Editing a minibinder against a flavodoxin-like protein

The target is a flavodoxin-like fold domain-containing protein from Bacteroidales: MVTIVFAHPWHGSFNKAILDAIIDEYDNNNVAYEVLDLHKDNFNPVFTEDELSVYNKGKVLDPLILRYQQVIKKSDKMIFIFPNWWNTMPAILKGFFDKVLLKDFAFNYEGGFNALLDIEQSLIITTSEHPSPNFKNTIENGLIGDMLKPVGIRNSVWLSCEGTSKGTDEMRESFIDLVKQAIR

The starting design is a minibinder of 64 residues: SEREARIEEFKDELLFLMSSLIQQMADIHNSVRAAGGPPDAEDEAEYARLKDRYAEVLALYRAL

Structure prediction before any mutation:
């Protein structure tokens, strides 16, 4: 099963068009998937005092987070779809990593740091309005190297669609074809 | 068993190879966009070779 984490608030966005193309491909090929649409679900990215008070006890208070964890646990592949905001991910996606990939779900400290997830592949799909040369370091070293790999999310591939503010329909279609190839 | 462990190691190698092939296709795509497109015949041929290689590796992975 594939978990798709979608972090864009706008239905008319190119990020939504990418999501729709993946869903259509998976529906046509009978691939099981779940979409975690963070904005549509009203996911709260900010730790509350109550959440922090039970963090060390391995407790999750928000039933949405429990649902997300259950979906992720069933998956062998994850896809992340988000815009480049300020050379990084949107705040709502950062909160997903903060509050969903918790200690005793994604990692523990039993004899040192240990990954608890076993996700065989991941695909990171980003859009940038402008050419974004510094974003490579954020994704490859930050997200893939320091956030995904350490918790057991392996074989990450990054597909970046840059310069979308001046892009043509042909360039967008070409990128969607690349995405369709990457999810096969 | 030792056989099961070897199969899992081979599956991991195939997954890594598939990821590498997609990254190489993405690198061609990005290079063509940076040059202002369209792709030349050399880029088209290399992209097609990578697609064919991916399909072969995927079929092998699915057979295990």
């Amino acid at each position: 099963m594939v978990t798709i984490v979608f972090a864009h608030p706008w239905h008319g966005s190119f990020n939504k068009a990418i999501l729709d193309a993946i869903i259509d491909e998976y529906d046509n090929n009978n691939v099981a998937y779940e979409v975690l649409d963070l904005h549509k679900d009203n996911f709260n990215p900010v730790f509350t005092e109550d959440e922090l008070s039970v963090y060390n006890k391995g407790k999750v208070l928000d039933p949405l987070i429990l649902r997300y964890q259950q979906v992720i646990k069933k998956s062998d592949k994850m896809i992340f779809i988000f815009p480049n905001w300020w050379n990084t991910m949107p705040a709502i996606l950062k909160g997903f990593f903060d509050k969903v990939l918790l200690k005793d779900f994604a990692f523990n400290y039993e004899g040192g740091f240990n990954a608890l997830l076993d996700i065989e592949q991941s695909l990171i799909i980003t859009t940038s309005e402008h050419p974004s040369p510094n974003f490579k370091n954020t994704i490859e070293n930050g997200l893939i190297g320091d956030m995904l790999k350490p918790v057991g999310i392996r074989n990450s591939v990054w597909l970046s669609c840059e310069g979308t503010s001046k892009g043509t329909d042909e360039m967008r279609e070409s990128f969607i074809d690349l995405v369709k190839q990457a999810i096969r | 068993s030792e056989r099961e462990a070897r199969i899992e190691e081979f599956k991991d190698e195939l997954l890594f190879l598939m990821s590498s092939l997609i990254q190489q296709m993405a690198d061609i795509h990005n290079s063509v966009r940076a040059a202002g497109g369209p792709p030349d015949a050399e880029d088209e041929a290399e992209y097609a070779r990578l697609k064919d290689r991916y399909a072969e590796v995927l079929a092998l992975y699915r057979a295990l």

The site on the target combines strand residues such as Q121 and V157, a helix running through S174, L178 and Q181, and loop residues including E120, R154, N155 and R184. The binder meets it with two helices joined by a loop. Every structure and outcome here is a model's prediction about that interface, and none is a laboratory measurement. Each trial makes one edit to the best design so far, which we call the reference, and is judged against it.

1. We begin with I22V in the binder's first helix, where isoleucine rests against the target's V157, Q181 and A182. Predicted affinity decreases. Valine still reaches V157 and A182 but loses Q181, which suggests that isoleucine's extra carbon helps fill the space between the target's strand and helix.

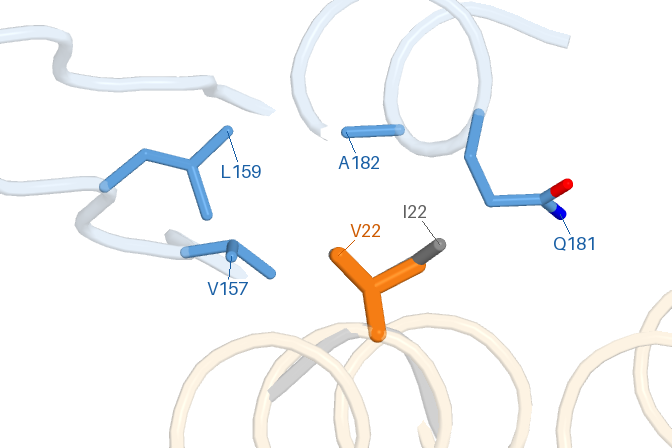
I22V with the old side chain in gray, the new one in orange, and target residues V157, L159, Q181 and A182 in blue. Here and below, any dashes link polar atoms that lie close in one sampled model; the text counts only contacts that most of the models share.

2. L15F changes a first-helix leucine that lies against the target's E120 and Q121. The edit is predicted to be severely damaging. Phenylalanine cannot be placed with confidence, so we have no new contacts to read. A rigid ring may simply be too bulky here.

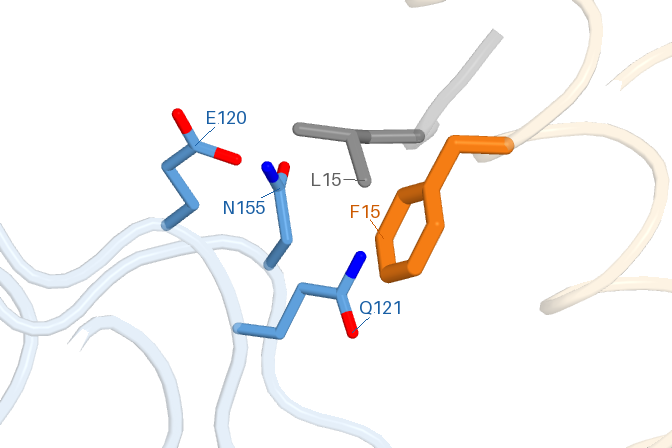
L15F beside target residues E120, Q121 and N155.

3. Further along that helix comes R33W. The arginine hydrogen-bonds to the backbone of target E162 and touches M171. Predicted affinity increases, and this design becomes the reference. Tryptophan gives up the E162 bond and settles against E170, M171 and S174. Covering that stretch of target helix with a broad ring is probably worth more than a bond from a flexible arginine.

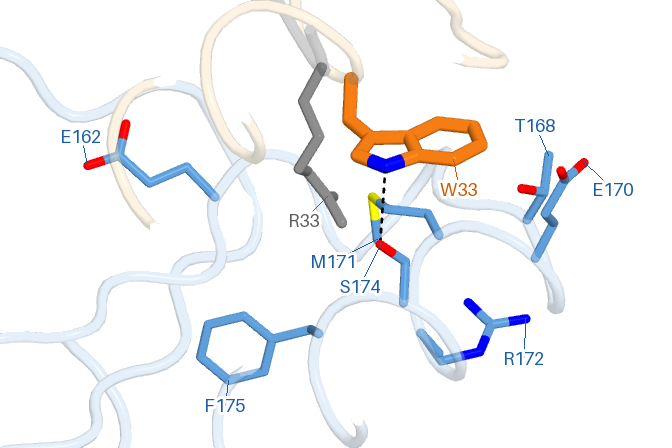
R33W with target residues including E162, E170, M171 and S174.

4. In the binder's loop, P38V replaces a proline that only grazes target E170. This is expected to reduce affinity sharply. Valine makes no lasting contact, and binder H29 trades its hydrogen bond to target S174 for one to the F175 backbone. Binder M25 and Y54 pick up target L178 and Q181, respectively. Perhaps proline shapes the loop and so positions both helices.

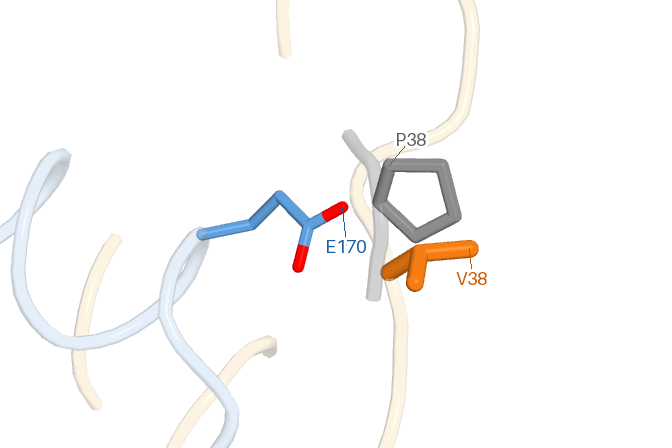
P38V near target residue E170.

5. Y47F removes the hydroxyl from a second-helix tyrosine that brushes target L178. The edit is predicted to be advantageous and joins R33W in the reference. Phenylalanine has no persistent target contact, but binder Q23 and H29 gain hydrogen bonds to the backbones of target W158 and F175, respectively. The benefit looks indirect, possibly through a change in how the first helix sits.

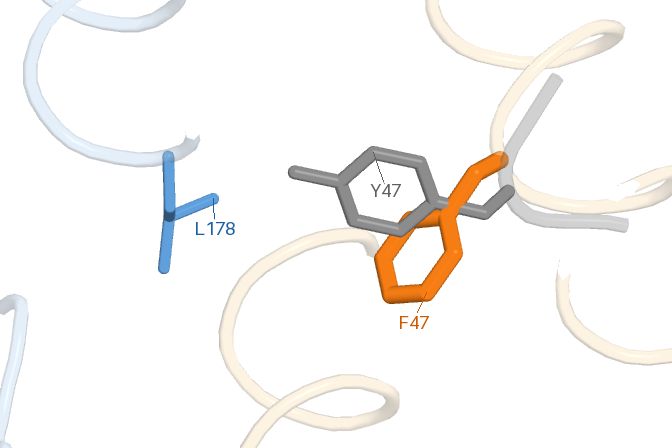
Y47F near target residue L178.

6. L15Y puts tyrosine in place of the leucine against target E120 and Q121. Predicted affinity decreases steeply. Tyrosine contacts Q121, N155 and V157, and although other contacts form, binder D12 loses its salt bridge to target R154 and binder S19 its bond to target N155. Both aromatic edits fare badly here, suggesting that a ring crowds this end of the interface.

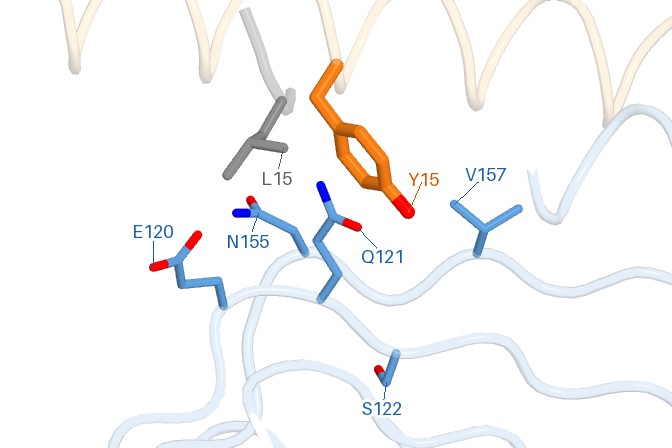
L15Y with target residues E120, Q121, S122, N155 and V157.

7. K51T edits a second-helix lysine that, in the reference, lightly touches target Q181. It is predicted to be highly damaging. Threonine skims Q181 and R184, and a hydrogen bond from binder N30 to the backbone of target S160 disappears. These contacts hardly explain so large an effect; the lost charge or threonine's poorer fit to helices may contribute.

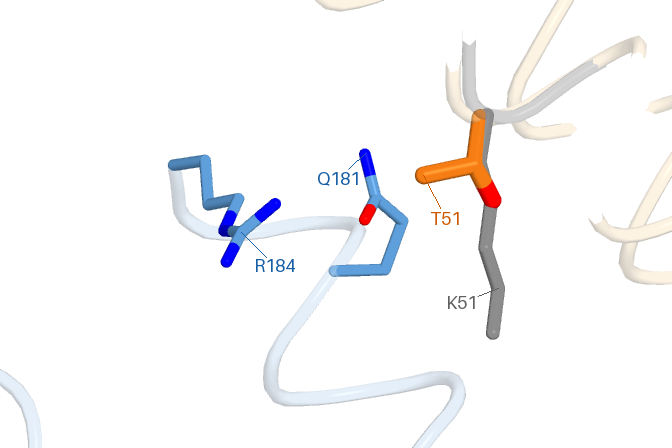
K51T beside target residues Q181 and R184.

8. With S19V we change a first-helix serine that hydrogen-bonds to the backbone of target N155. The edit is expected to reduce affinity. Valine nestles against N155 and V157 but has no hydroxyl to keep that bond, and binder Q23 also loses its bond to target W158. Nonpolar contact apparently does not make up for them.

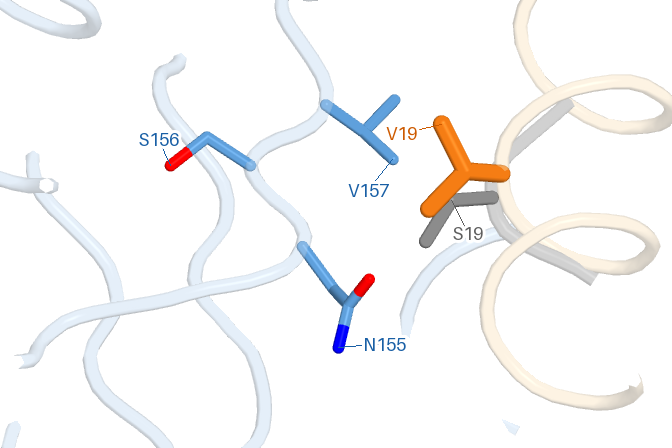
S19V with target residues N155, S156 and V157.

9. W33R exchanges the tryptophan, which now covers target E170, M171 and S174 and hydrogen-bonds to S174, for the original arginine. Predicted affinity decreases. Arginine regains the E162 backbone and keeps M171, while binder H29 and N30 lose their bonds to the target backbone. The ring's broader coverage seems to matter with F47 present too.

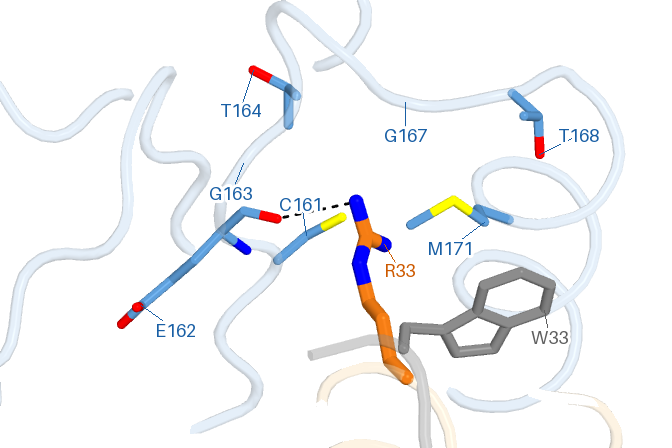
W33R with target residues including E162, T168 and M171.

10. W33S places serine where the same tryptophan spans target E170, M171 and S174. This is predicted to be damaging. Serine scarcely reaches M171, and binder Q23 and N30 lose their bonds to the target strand. So short a side chain probably leaves the helix surface uncovered.

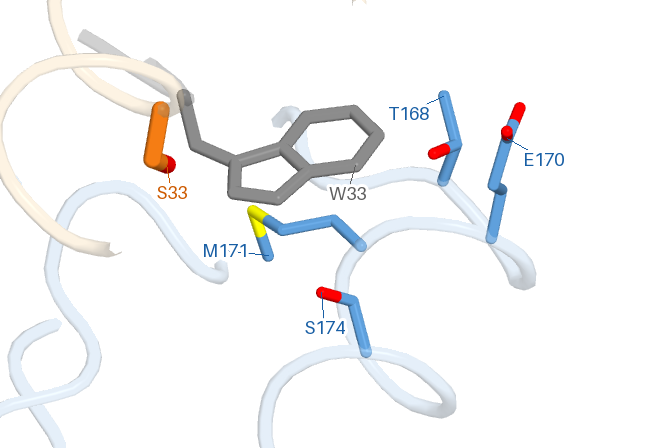
W33S with target residues T168, E170, M171 and S174.

11. In the second helix, A55G alters an alanine with no consistent target contact. The edit is predicted to be tolerated, with no clear gain, so the reference stays. Glycine makes only glancing contact with target R184, and the alanine methyl seems to add little to the interface.

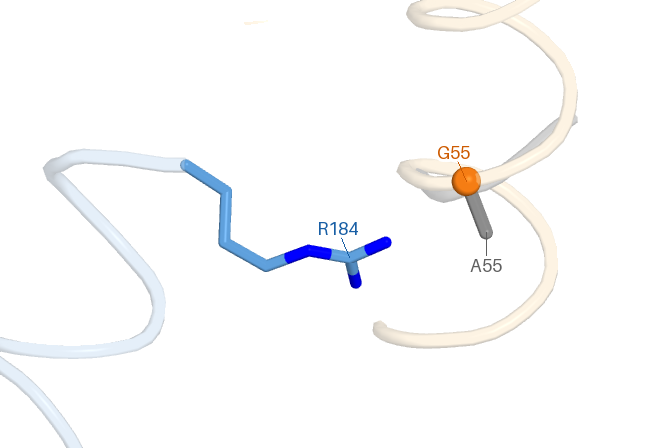
A55G near target residue R184.

12. W33V tries a small, branched, nonpolar residue in place of the ring on target E170, M171 and S174. It is expected to reduce affinity. Valine holds only M171, and the strand bonds from binder Q23 and N30 are lost again. Taken with arginine and serine, this suggests that the patch favors a wide, flat surface, and that being nonpolar is not enough.

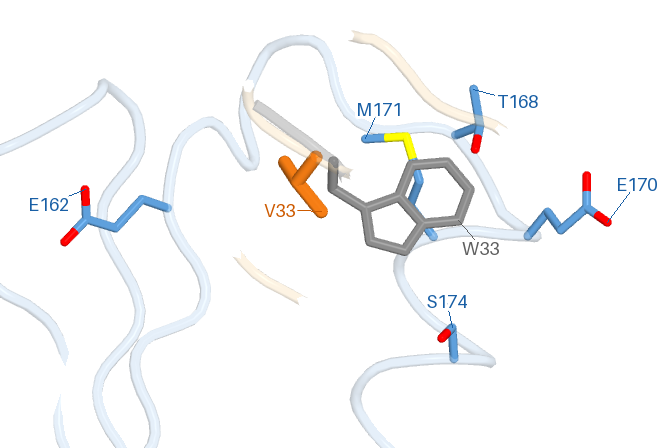
W33V with target residues including E170, M171 and S174.

13. F16M changes a first-helix phenylalanine that just brushes target N155. Predicted affinity is about unchanged, and the edit is not carried forward. Methionine touches N155 just as faintly, as we might expect of a peripheral position. Binder Q23 loses its bond to target W158, so that bond alone may count for little.

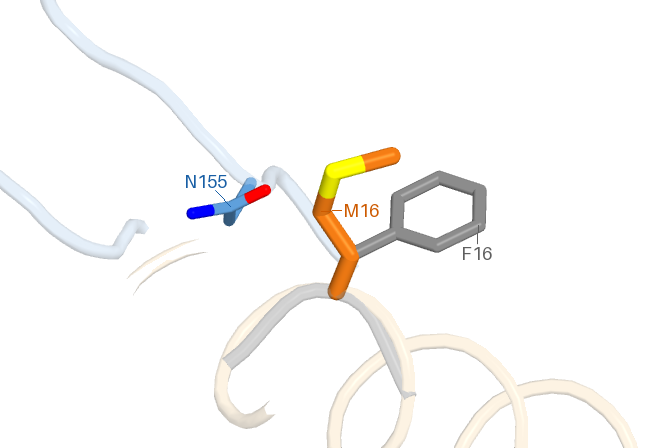
F16M near target residue N155.

14. Y54W replaces a second-helix tyrosine that hydrogen-bonds to the backbone of target R184. Here predicted affinity decreases. Tryptophan leans on R184 without the bond, while binder M25 and L58 lose contact with target Q181 and R184, respectively. The larger ring probably displaces its neighbors as well as lacking the hydroxyl.

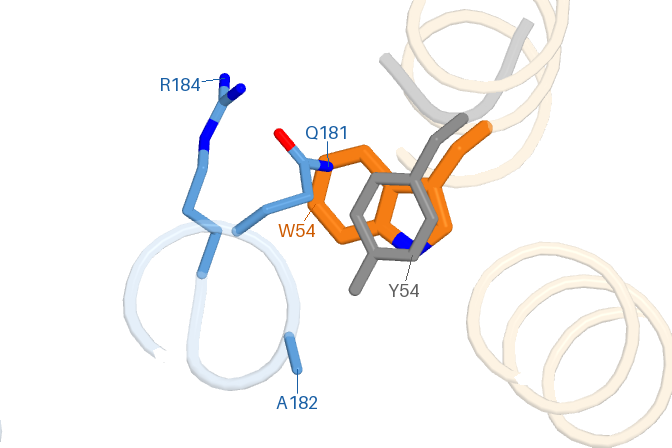
Y54W with target residues Q181, A182 and R184.

15. H29D edits a first-helix histidine that sits against target S174, F175 and L178, hydrogen-bonding to S174 and the F175 backbone. The change is expected to reduce affinity greatly. Aspartate keeps the S174 bond and the L178 contact but loses F175, and binder Q23 and N30 lose their strand bonds. A short, charged group is likely costly to bury where a ring could both pack and bond.

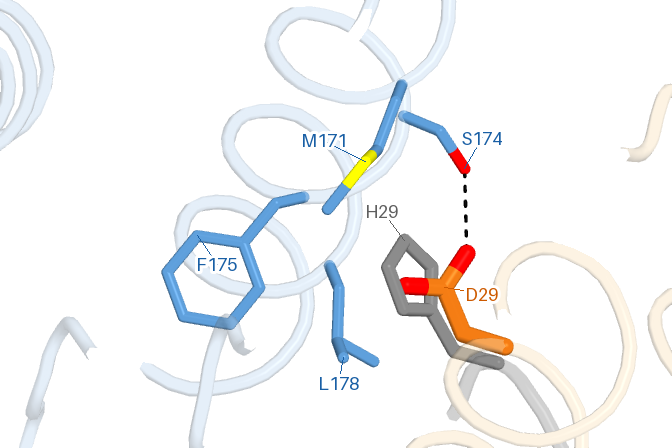
H29D with target residues M171, S174, F175 and L178.

16. F16Y adds a hydroxyl to the phenylalanine that grazes target N155. It is predicted to be tolerated, neither helping nor hurting, and the reference keeps F16. Tyrosine makes the same faint contact, which, like the methionine result, suggests that this position does little for binding.

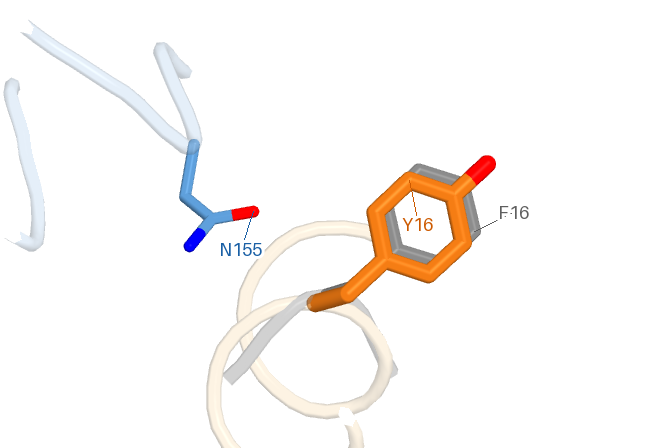
F16Y near target residue N155.

17. P38H puts histidine in place of the loop proline that skims target E170. The edit is predicted to be damaging. Histidine gains a hydrogen bond to E170, but binder N30 loses its bond to target S160. As with valine, the likely cost is proline's hold on the loop, and the new bond may be why the drop is smaller.

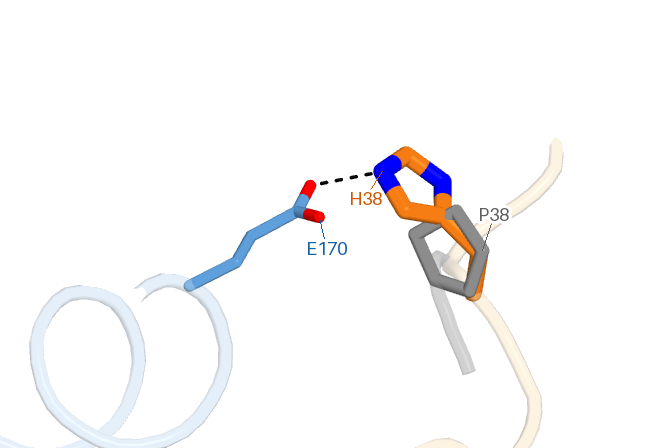
P38H near target residue E170.

The best design overall carries R33W and Y47F, and has a confidently modelled interface and higher predicted affinity than the start: SEREARIEEFKDELLFLMSSLIQQMADIHNSVWAAGGPPDAEDEAEFARLKDRYAEVLALYRAL

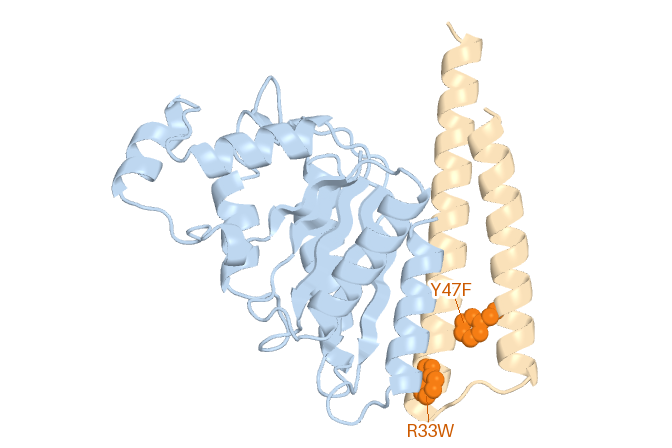
The final complex, with the target in pale blue, the binder in pale orange, and the side chains changed by R33W and Y47F as orange spheres.

So what does this target want? The predictions favor a first helix whose side chains closely fit the surface: leucine at 15 against target E120 and Q121, isoleucine at 22 between strand and helix, and histidine at 29 and tryptophan at 33 around target S174. They also favor polar groups that reach the target's backbone, notably the hydroxyls of binder S19 and Y54. Binder Q23 and N30 bond to that backbone too, while binder D12 and Y61 pair with target R154 and E120, though no trial edits these four.

Away from the main contacts, the predictions prefer phenylalanine at binder position 47, proline at 38 and lysine at 51, so a residue with little target contact is not always free to change. Positions 16 and 55 accept the edits tried. What the predictions argue against is an aromatic ring at 15, a shorter side chain at 22, aspartate at 29, giving up the ring at 33, and trading the hydroxyl at 19 or 54 for more packing.